# Mutating a minibinder against RNA polymerase sigma24 factor

The target is an RNA polymerase sigma24 factor from Actinomycetes.

Target sequence: MIDLPTVAPPSFAELFAAHHQSMVRLAGLLGADDPEDIAQEAFARLHARWSRLRDDGAAVAYVRSIVCNLTRNRLRHLRLVRLRPPEPPAPARGGEHAVLVAEEHRELLAAVDRLPRRQREALVLRYWLDLSEREIAETMGVSPGSVKTHTSRGLSALGRALKEDS

Starting binder: SREEIDAMLRAAEERPRRVRALFREAAGRPDGSPENQREQLALLIALLKIGFRIYELEKERSQ

Modelled complex:
């Protein structure tokens, strides 16, 4: 018998364990002030719809969209009420070719922080997660043409900082 | 020249895959710590530089 059972769909707990840290990282790269809280809320919303999702790919895509939406809404709220001070700079770590020193890139990171949120989302999804234009559009709830525009405008807005950082 | 730009685009489009592979090998640990977040931002910066280079080359090629 070669019947490798099609892996039974993972339980919610298994999906959470497999993807929770990835969603925390995504929220952080999108600028969330409390990425852990964002990820926990996103998985709570996934759990509420768990019975309607048929496979791992749909569940991961869904939670990714929630993380983007929650982070965007959180950042809009923080801007209106100014609840958080700027984050302090981080010390350097790791191998020099594989990992860039955050202090050496402080101005570029500040420029990323100032991007309009949809531009930052498009860049993170494209370059960090290597999603296709169509996958980004689905995640962000916009058209593929809007993704192209957000990506292009985001790179253009960072252009000076990207050139100076090299 | 146009041929030079096309060669640069092909080389640059290969780099994101290589960069991710190298970082994937280096980052074998769960990543909630502030140190790992800083390293993830540095990796994002490297990938953005490659993306910006491709963007510039594509603009130059279409002119």
């Amino acid at each position: 018998m070669i019947d490798l059972p099609t892996v039974a769909p993972p339980s919610f707990a298994e999906l959470f364990a497999a993807h929770h840290q990835s969603m925390v990282r995504l929220a952080g790269l999108l600028g969330a002030d409390d990425p852990e809280d964002i990820a926990q809320e996103a998985f709570a919303r996934l759990h509420a719809r768990w019975s309607r999702l048929r496979d791992d790919g749909a569940a991961v895509a869904y939670v990714r969209s929630i993380v983007c939406n929650l982070t965007r809404n959180r950042l809009r709220h923080l801007r209106l009420v100014r609840l958080r001070p700027p984050e302090p700079p981080a010390p350097a770590r790791g191998g020099e070719h594989a990992v860039l020193v955050a202090e050496e890139h402080r101005e570029l990171l500040a420029a990323v922080d100032r991007l309009p949120r949809r531009q930052r989302e498009a860049l993170v999804l494209r370059y960090w997660l290597d999603l296709s234009e169509r996958e980004i559009a689905e995640t962000m709830g916009v058209s593929p043409g809007s993704v192209k525009t957000h990506t292009s405008r985001g790179l253009s807005a960072l252009g000076r900082a990207l050139k100076e950082d090299s | 020249s146009r041929e030079e730009i096309d060669a640069m685009l092909r080389a640059a489009e290969e780099r994101p895959r290589r960069v991710r592979a190298l970082f994937r090998e280096a980052a074998g640990r769960p990543d909630g710590s502030p140190e790992n977040q800083r390293e993830q931002l540095a990796l994002l910066i490297a990938l953005l530089k490659i993306g910006f280079r491709i963007y510039e080359l594509e603009k130059e090629r279409s002119q």

All structures and outcomes here are computed predictions about the interface, not measurements.

## Glutamine in place of Arg20, proline in place of Glu39, lysine in place of Leu48

Would these binder mutations disrupt binding? Yes, predicted binding suffers, and no reliable pose emerges.

In the starting design, Arg20 on the binder's first helix forms a salt bridge with target Asp130, and Leu48 on the second rests against target Leu123 and Tyr127. Glu39 has no steady partner. The lost bridge, a charge in a greasy site or a helix-straining proline could each be responsible. The starting design remains the incumbent, the best so far.

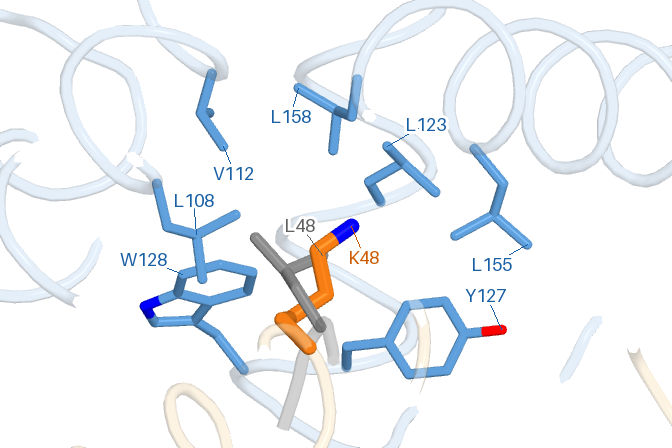
Lysine (orange) in place of binder Leu48 (gray), with target residues including Leu123 and Tyr127 in blue. Here and below, any dashes link polar atoms that lie close in one sampled model; some don't hold up in repeat predictions, and the text doesn't count them.

## Histidine in place of Lys49 and of Phe52

How does this pair look for binding? Poor: predicted binding deteriorates, and the incumbent stays.

Binder Lys49 pairs with target Asp165, while Phe52 lies against target Leu155, Gly159, Leu162 and Lys163. The mutant cannot be placed with confidence, but polar, mostly uncharged histidine is plausibly a weak substitute in either role.

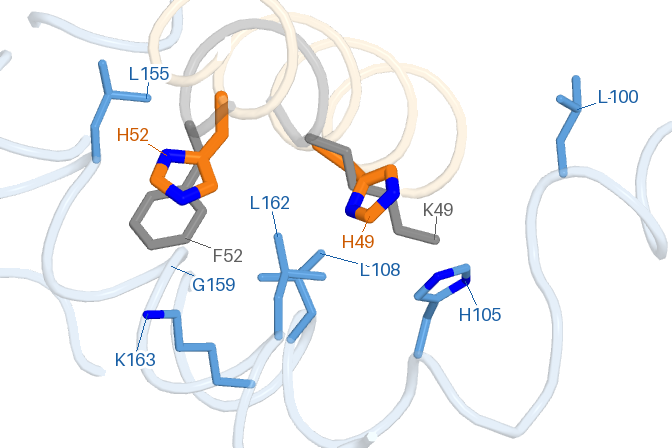
Histidine in place of Lys49 and Phe52, near target Leu155, Leu162 and Lys163.

## Histidine in place of Gly32, phenylalanine in place of Leu44

Is this design affinity-enhancing, affinity-reducing or neutral? Strongly enhancing, by prediction, and it becomes the incumbent.

Binder Leu44 touches only target Trp128. In a shifted pose, phenylalanine also reaches target Leu29, Val124 and Tyr127. Loop position 32 only grazes target Gln21 before and after, so fuller use of the hydrophobic patch is the likelier explanation, though neither mutation is tested alone.

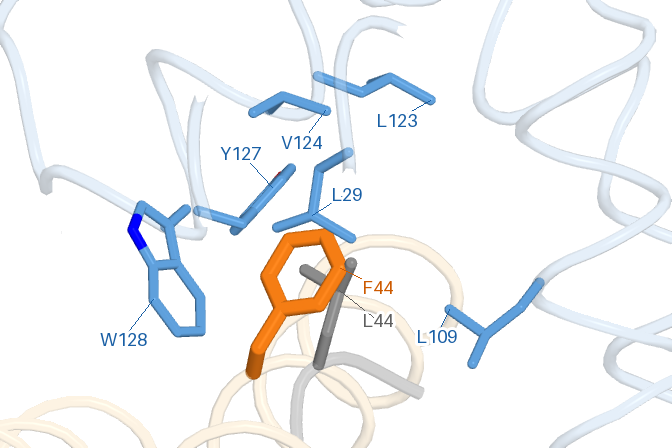
Phenylalanine in place of Leu44, among target Leu29, Val124, Tyr127 and Trp128.

## Tyrosine in place of Phe23, threonine in place of Phe44

What is the call: keep, cut or indifferent? Cut; modelled binding worsens.

Both binder phenylalanines contact target Trp128 in the incumbent. The mutant sits differently: Tyr23 hydrogen-bonds to the backbone of target Gly159, and Thr44 meets target Leu158 and Leu162. Small, polar threonine may be unable to anchor the original pose.

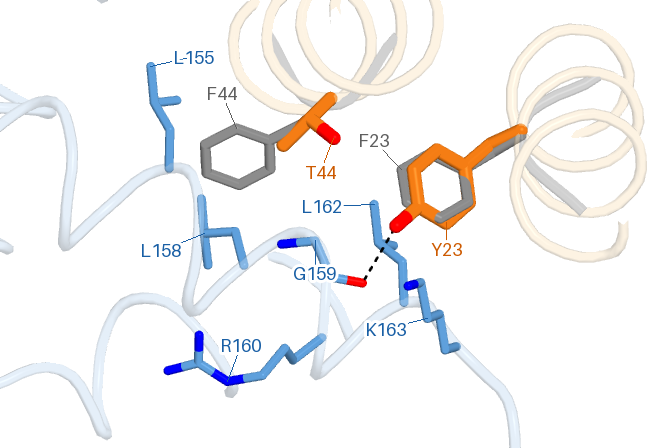
Tyrosine in place of Phe23 and threonine in place of Phe44, near target Gly159 and Leu162, with the old binder laid onto the new pose.

## Alanine in place of Ile45, tyrosine in place of Phe52

Are these mutations likely to strengthen binding? Yes, the prediction improves, and both carry forward.

Binder position 45 keeps target His105 but gives up Leu108 and Leu109, which binder Leu48 and Phe44 respectively pick up. Tyr52 retains target Leu155, Gly159 and Leu162 while losing Lys163. Alanine may let its neighbours settle closer, although tyrosine could also contribute.

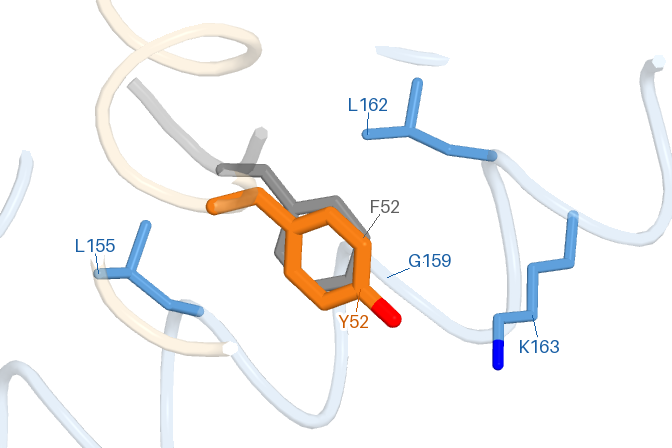
Tyrosine in place of Phe52, beside target Leu155, Gly159, Leu162 and Lys163.

## Phenylalanine in place of Leu41, histidine in place of Ala42

Does this design show enhanced affinity over the incumbent? No, predicted affinity is comparable, so neither mutation is adopted.

Binder position 41 keeps target Trp128 and trades Val101 and Leu109 for Leu29. His42 leans on target His105, which alanine only brushes, and binder Lys49 bridges to target Asp165. Gains and losses seem to cancel.

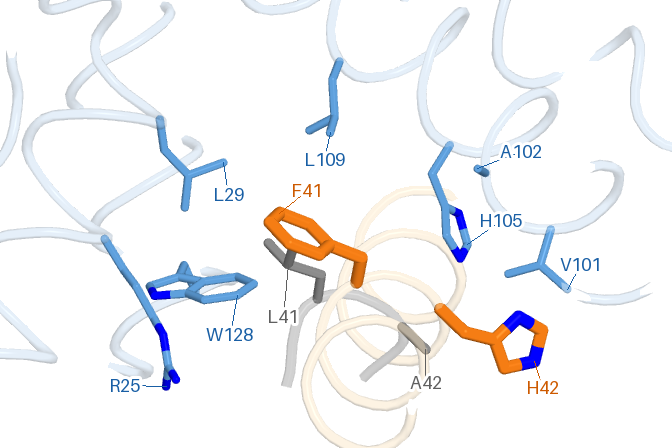
Phenylalanine in place of Leu41 and histidine in place of Ala42, near target Leu29, His105 and Trp128.

## Tyrosine in place of Arg20 and of His32

Would these tyrosines disrupt binding? Yes, severely in the prediction, and both are dropped.

Binder Tyr20 hydrogen-bonds to the backbone of target Arg126 and Tyr127 and still touches Asp130, but cannot form arginine's salt bridge. Tyr32 loses histidine's contact with target Gln21. Either loss may matter, and new contacts elsewhere do not compensate.

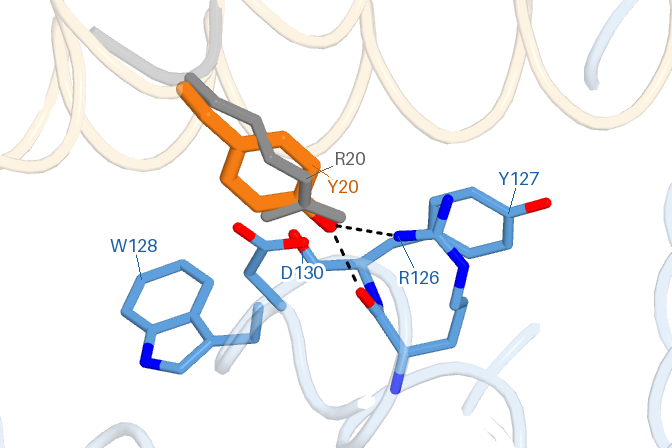
Tyrosine in place of Arg20, beside target Arg126, Tyr127 and Asp130.

## Methionine in place of Gln40

How does this mutation look for binding? Promising: predicted binding improves, and methionine joins the incumbent.

Both side chains lie against target Trp128, and binder Arg38 loses its contact with target Val101, so the contacts alone do not explain the gain. Flexible, nonpolar methionine probably suits the tryptophan ring better than a polar amide does.

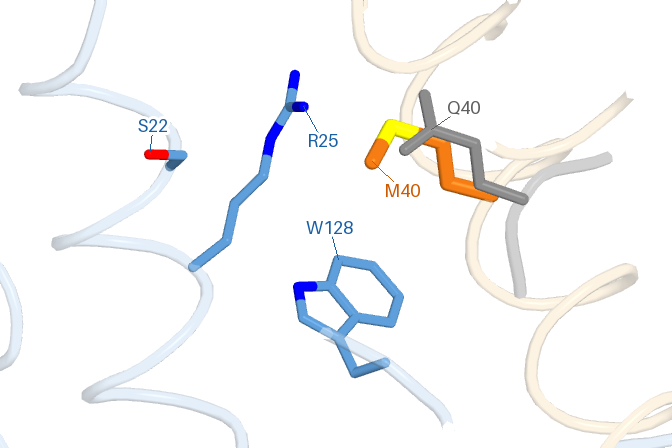
Methionine in place of Gln40, near target Arg25 and Trp128.

## Tyrosine in place of Arg20, glutamate in place of Pro34, tyrosine in place of Leu48

Which category fits: enhancing, reducing or neutral? Sharply affinity-reducing, by prediction, with no trustworthy pose. The incumbent stands.

The design gives up binder Arg20's bridge to target Asp130 and replaces Pro34, which touches target Leu100. Binder Leu48 fits among target Leu108, Leu123 and Tyr127, where tyrosine may be too bulky or polar. The three effects cannot be separated.

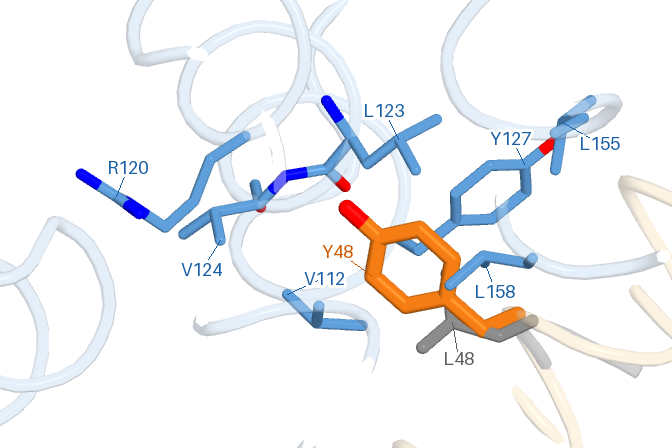
Tyrosine in place of Leu48, laid onto the earlier pose near target Leu123 and Tyr127.

## Tyrosine in place of Ala45, isoleucine in place of Gly51

Keep, cut or indifferent? Cut; computed binding is far worse, and the binder's placement becomes uncertain.

Binder Ala45 sits against target His105, and Gly51 just skims target Tyr127 and Leu155. Larger side chains here may prop the second helix away from the target.

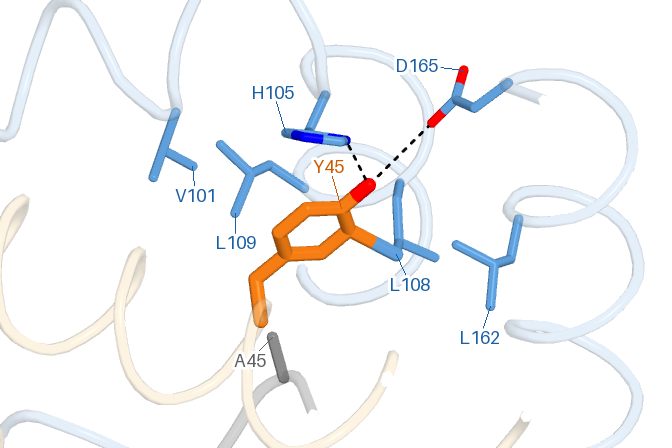
Tyrosine in place of Ala45, near target His105, Leu108 and Leu109.

## Methionine in place of Pro16, alanine in place of Glu60

Is this pair likely to strengthen binding? Yes, modelled binding improves, making this the incumbent.

Binder Pro16, on the first helix, has no steady partner, whereas methionine reaches target Tyr127. Position 60 has no lasting contact either way. Extra nonpolar cover for the ring plausibly explains the gain, even though binder Arg20 loses its hydrogen bond to the Tyr127 backbone.

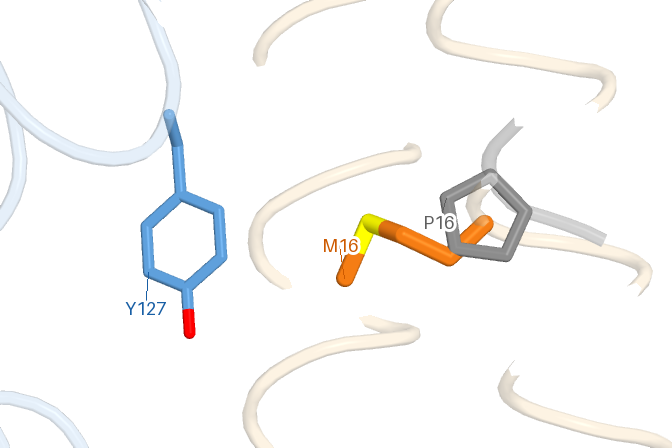
Methionine in place of Pro16, beside target Tyr127.

## Arginine in place of Pro34, histidine in place of Tyr55

Is affinity enhanced over the incumbent? No, it is predicted to be similar, and the incumbent stays.

Binder position 34 makes no steady contact in either form. His55 keeps tyrosine's contacts with target Ser152 and Leu155 and hydrogen-bonds to Ser156. Binder Gln37 meanwhile loses its hydrogen bond to target His97, perhaps offsetting the new one.

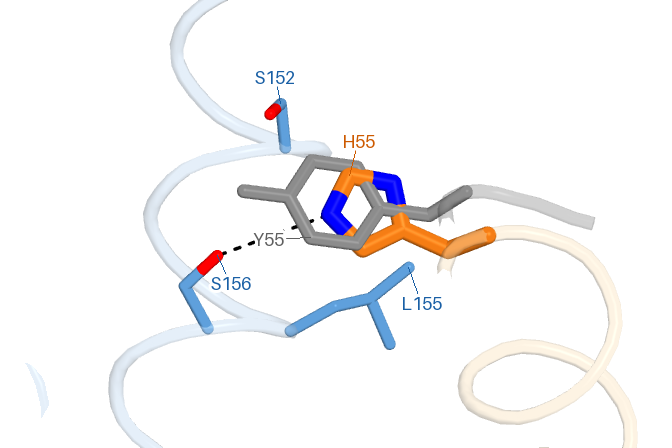
Histidine in place of Tyr55, beside target Ser152, Leu155 and Ser156.

## Arginine in place of Leu41, alanine in place of Phe44

Would this pair disrupt binding? Yes, predicted binding weakens, so it is discarded.

The pose shifts, and binder position 41 leaves target Val101 and Trp128 for Leu83, Pro85 and Leu109. Ala44 still touches target Trp128, with a backbone hydrogen bond, but loses Leu109, Val124 and Tyr127. As with threonine, a small residue at 44 probably leaves the hydrophobic patch underfilled.

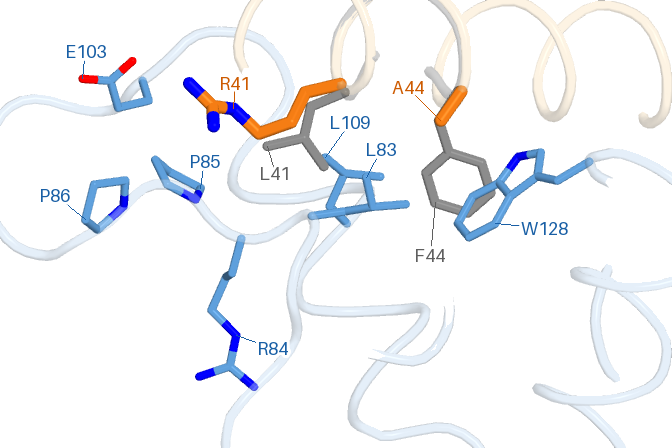
Arginine in place of Leu41 and alanine in place of Phe44, near target Leu83, Pro85 and Trp128, with the old binder laid onto the new pose.

## Tyrosine in place of His32, tryptophan in place of Leu47

How do these look for binding? Very poor: predicted binding falls steeply, and neither is kept.

Binder His32 touches target Gln21 and hydrogen-bonds to Arg25, whereas tyrosine meets only Val24. Trp47 retains leucine's contact with target Tyr127 and adds Asp130, but the pose shifts and binder Met16 loses Tyr127. Either larger ring may unsettle the fit.

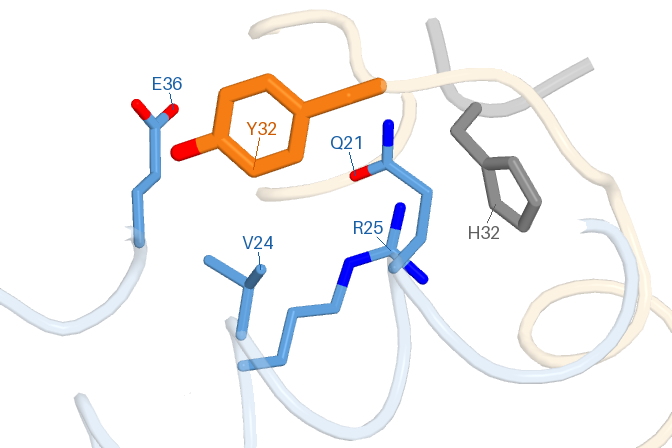
Tyrosine in place of His32, near target Gln21, Val24 and Arg25.

## Threonine in place of Gln37, glycine in place of Leu47

Enhancing, reducing or neutral? Affinity-reducing in the model, so the incumbent holds.

Binder Gln37 lies against target Arg25 and hydrogen-bonds to His97, while shorter threonine touches only Val99. Glycine all but loses Leu47's contact with target Tyr127 and may also loosen the helix.

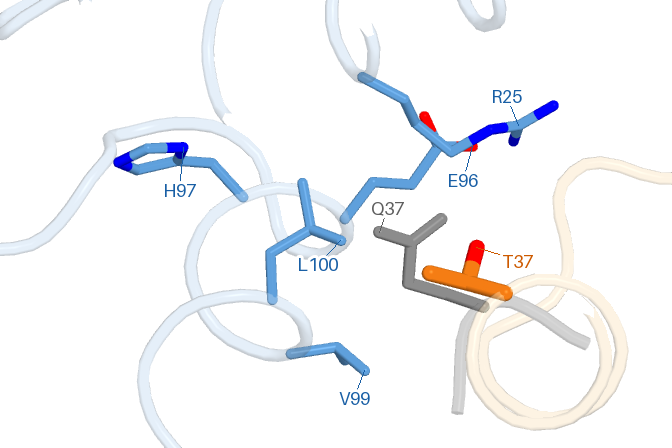
Threonine in place of Gln37, near target Arg25, His97 and Val99.

## Tyrosine in place of Gln37, isoleucine in place of Tyr52, histidine in place of Tyr55

What is the call on this trio? Keep; predicted binding improves, and all three carry forward.

Binder Tyr37 stays against target Arg25 and exchanges the His97 hydrogen bond for contact with Trp128. Nearby, binder Asn36 and the backbone at His32 and Ser33 gain hydrogen bonds to Arg25. Ile52 keeps target Gly159 and trades Leu155 and Leu162 for Leu158. His55 hydrogen-bonds to target Ser156 and the Ser152 backbone. Since His55 appears earlier in a neutral design, the other mutations may matter more, but none is isolated.

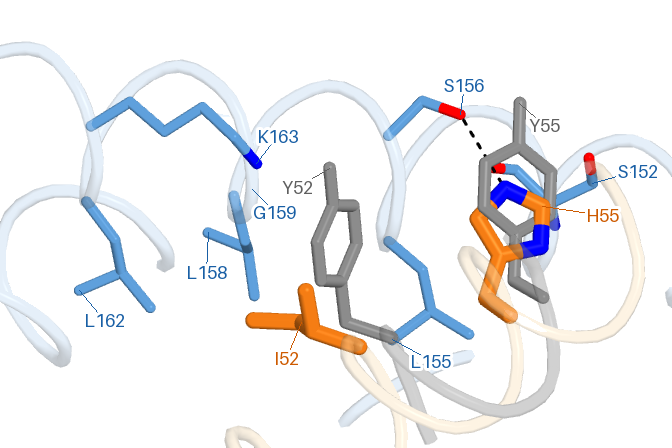
Isoleucine in place of Tyr52 and histidine in place of Tyr55, along target Ser152, Ser156, Leu158 and Gly159.

## Asparagine in place of His32, aspartate in place of Ala42

Are these likely to strengthen binding? No, the predicted effect is about neutral, and the incumbent stays.

Where alanine only brushes target His105, binder Asp42 hydrogen-bonds to it and to the Ala102 backbone, and touches Val101. However, Asn32 only grazes target Gln21 and Arg25, and the binder loop loses its backbone bonds to Arg25. The trade appears even.

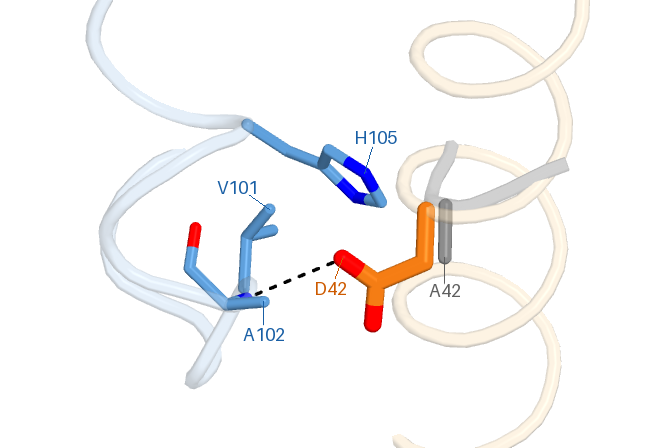
Aspartate in place of Ala42, beside target Val101, Ala102 and His105.

## What this target wants from a binder

The best design is the one that introduces Tyr37, Ile52 and His55. It has a confidently modelled interface and is predicted to bind far better than the start.

Final binder: SREEIDAMLRAAEERMRRVRALFREAAGRPDHSPENYREMLALFAALLKIGIRIHELEKARSQ

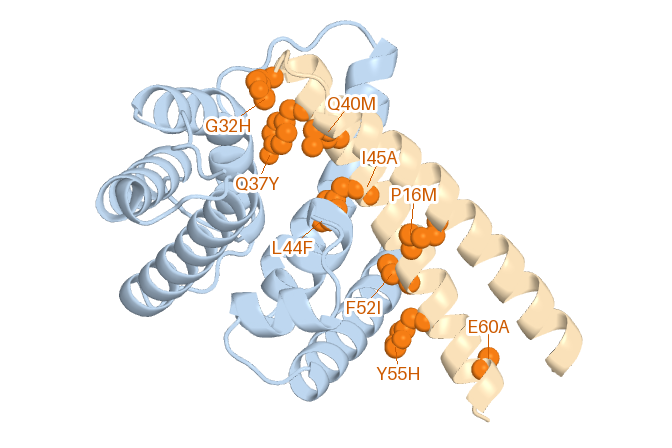
The final complex, with the target pale blue, the binder pale orange and side chains that differ from the start as orange spheres.

The predictions favor nonpolar cover for target Tyr127 and Trp128. Binder Phe44 is central, supported by Met16, Phe23, Tyr37, Met40, Leu41 and Leu47. Further along the second helix, they favor Leu48 against target Leu108 and Leu123, a hydrophobic or aromatic residue such as isoleucine at 52, and small residues at 45 and 51.

Around this core, the favored design has binder Arg20 and Arg24 paired with target Asp130, and binder Glu56 with target Lys163. The binder's His32 loop hydrogen-bonds to target Arg25, and its His55 to target Ser156, though added hydrogen bonds do not always improve the prediction.

On the binder, the predictions argue against shrinking Phe44, replacing Arg20, putting tyrosine at 32, lysine or tyrosine at 48, glycine or tryptophan at 47, or bulk at 45 and 51. Each warning comes from mutations made in combination, so the blame on any one is an inference.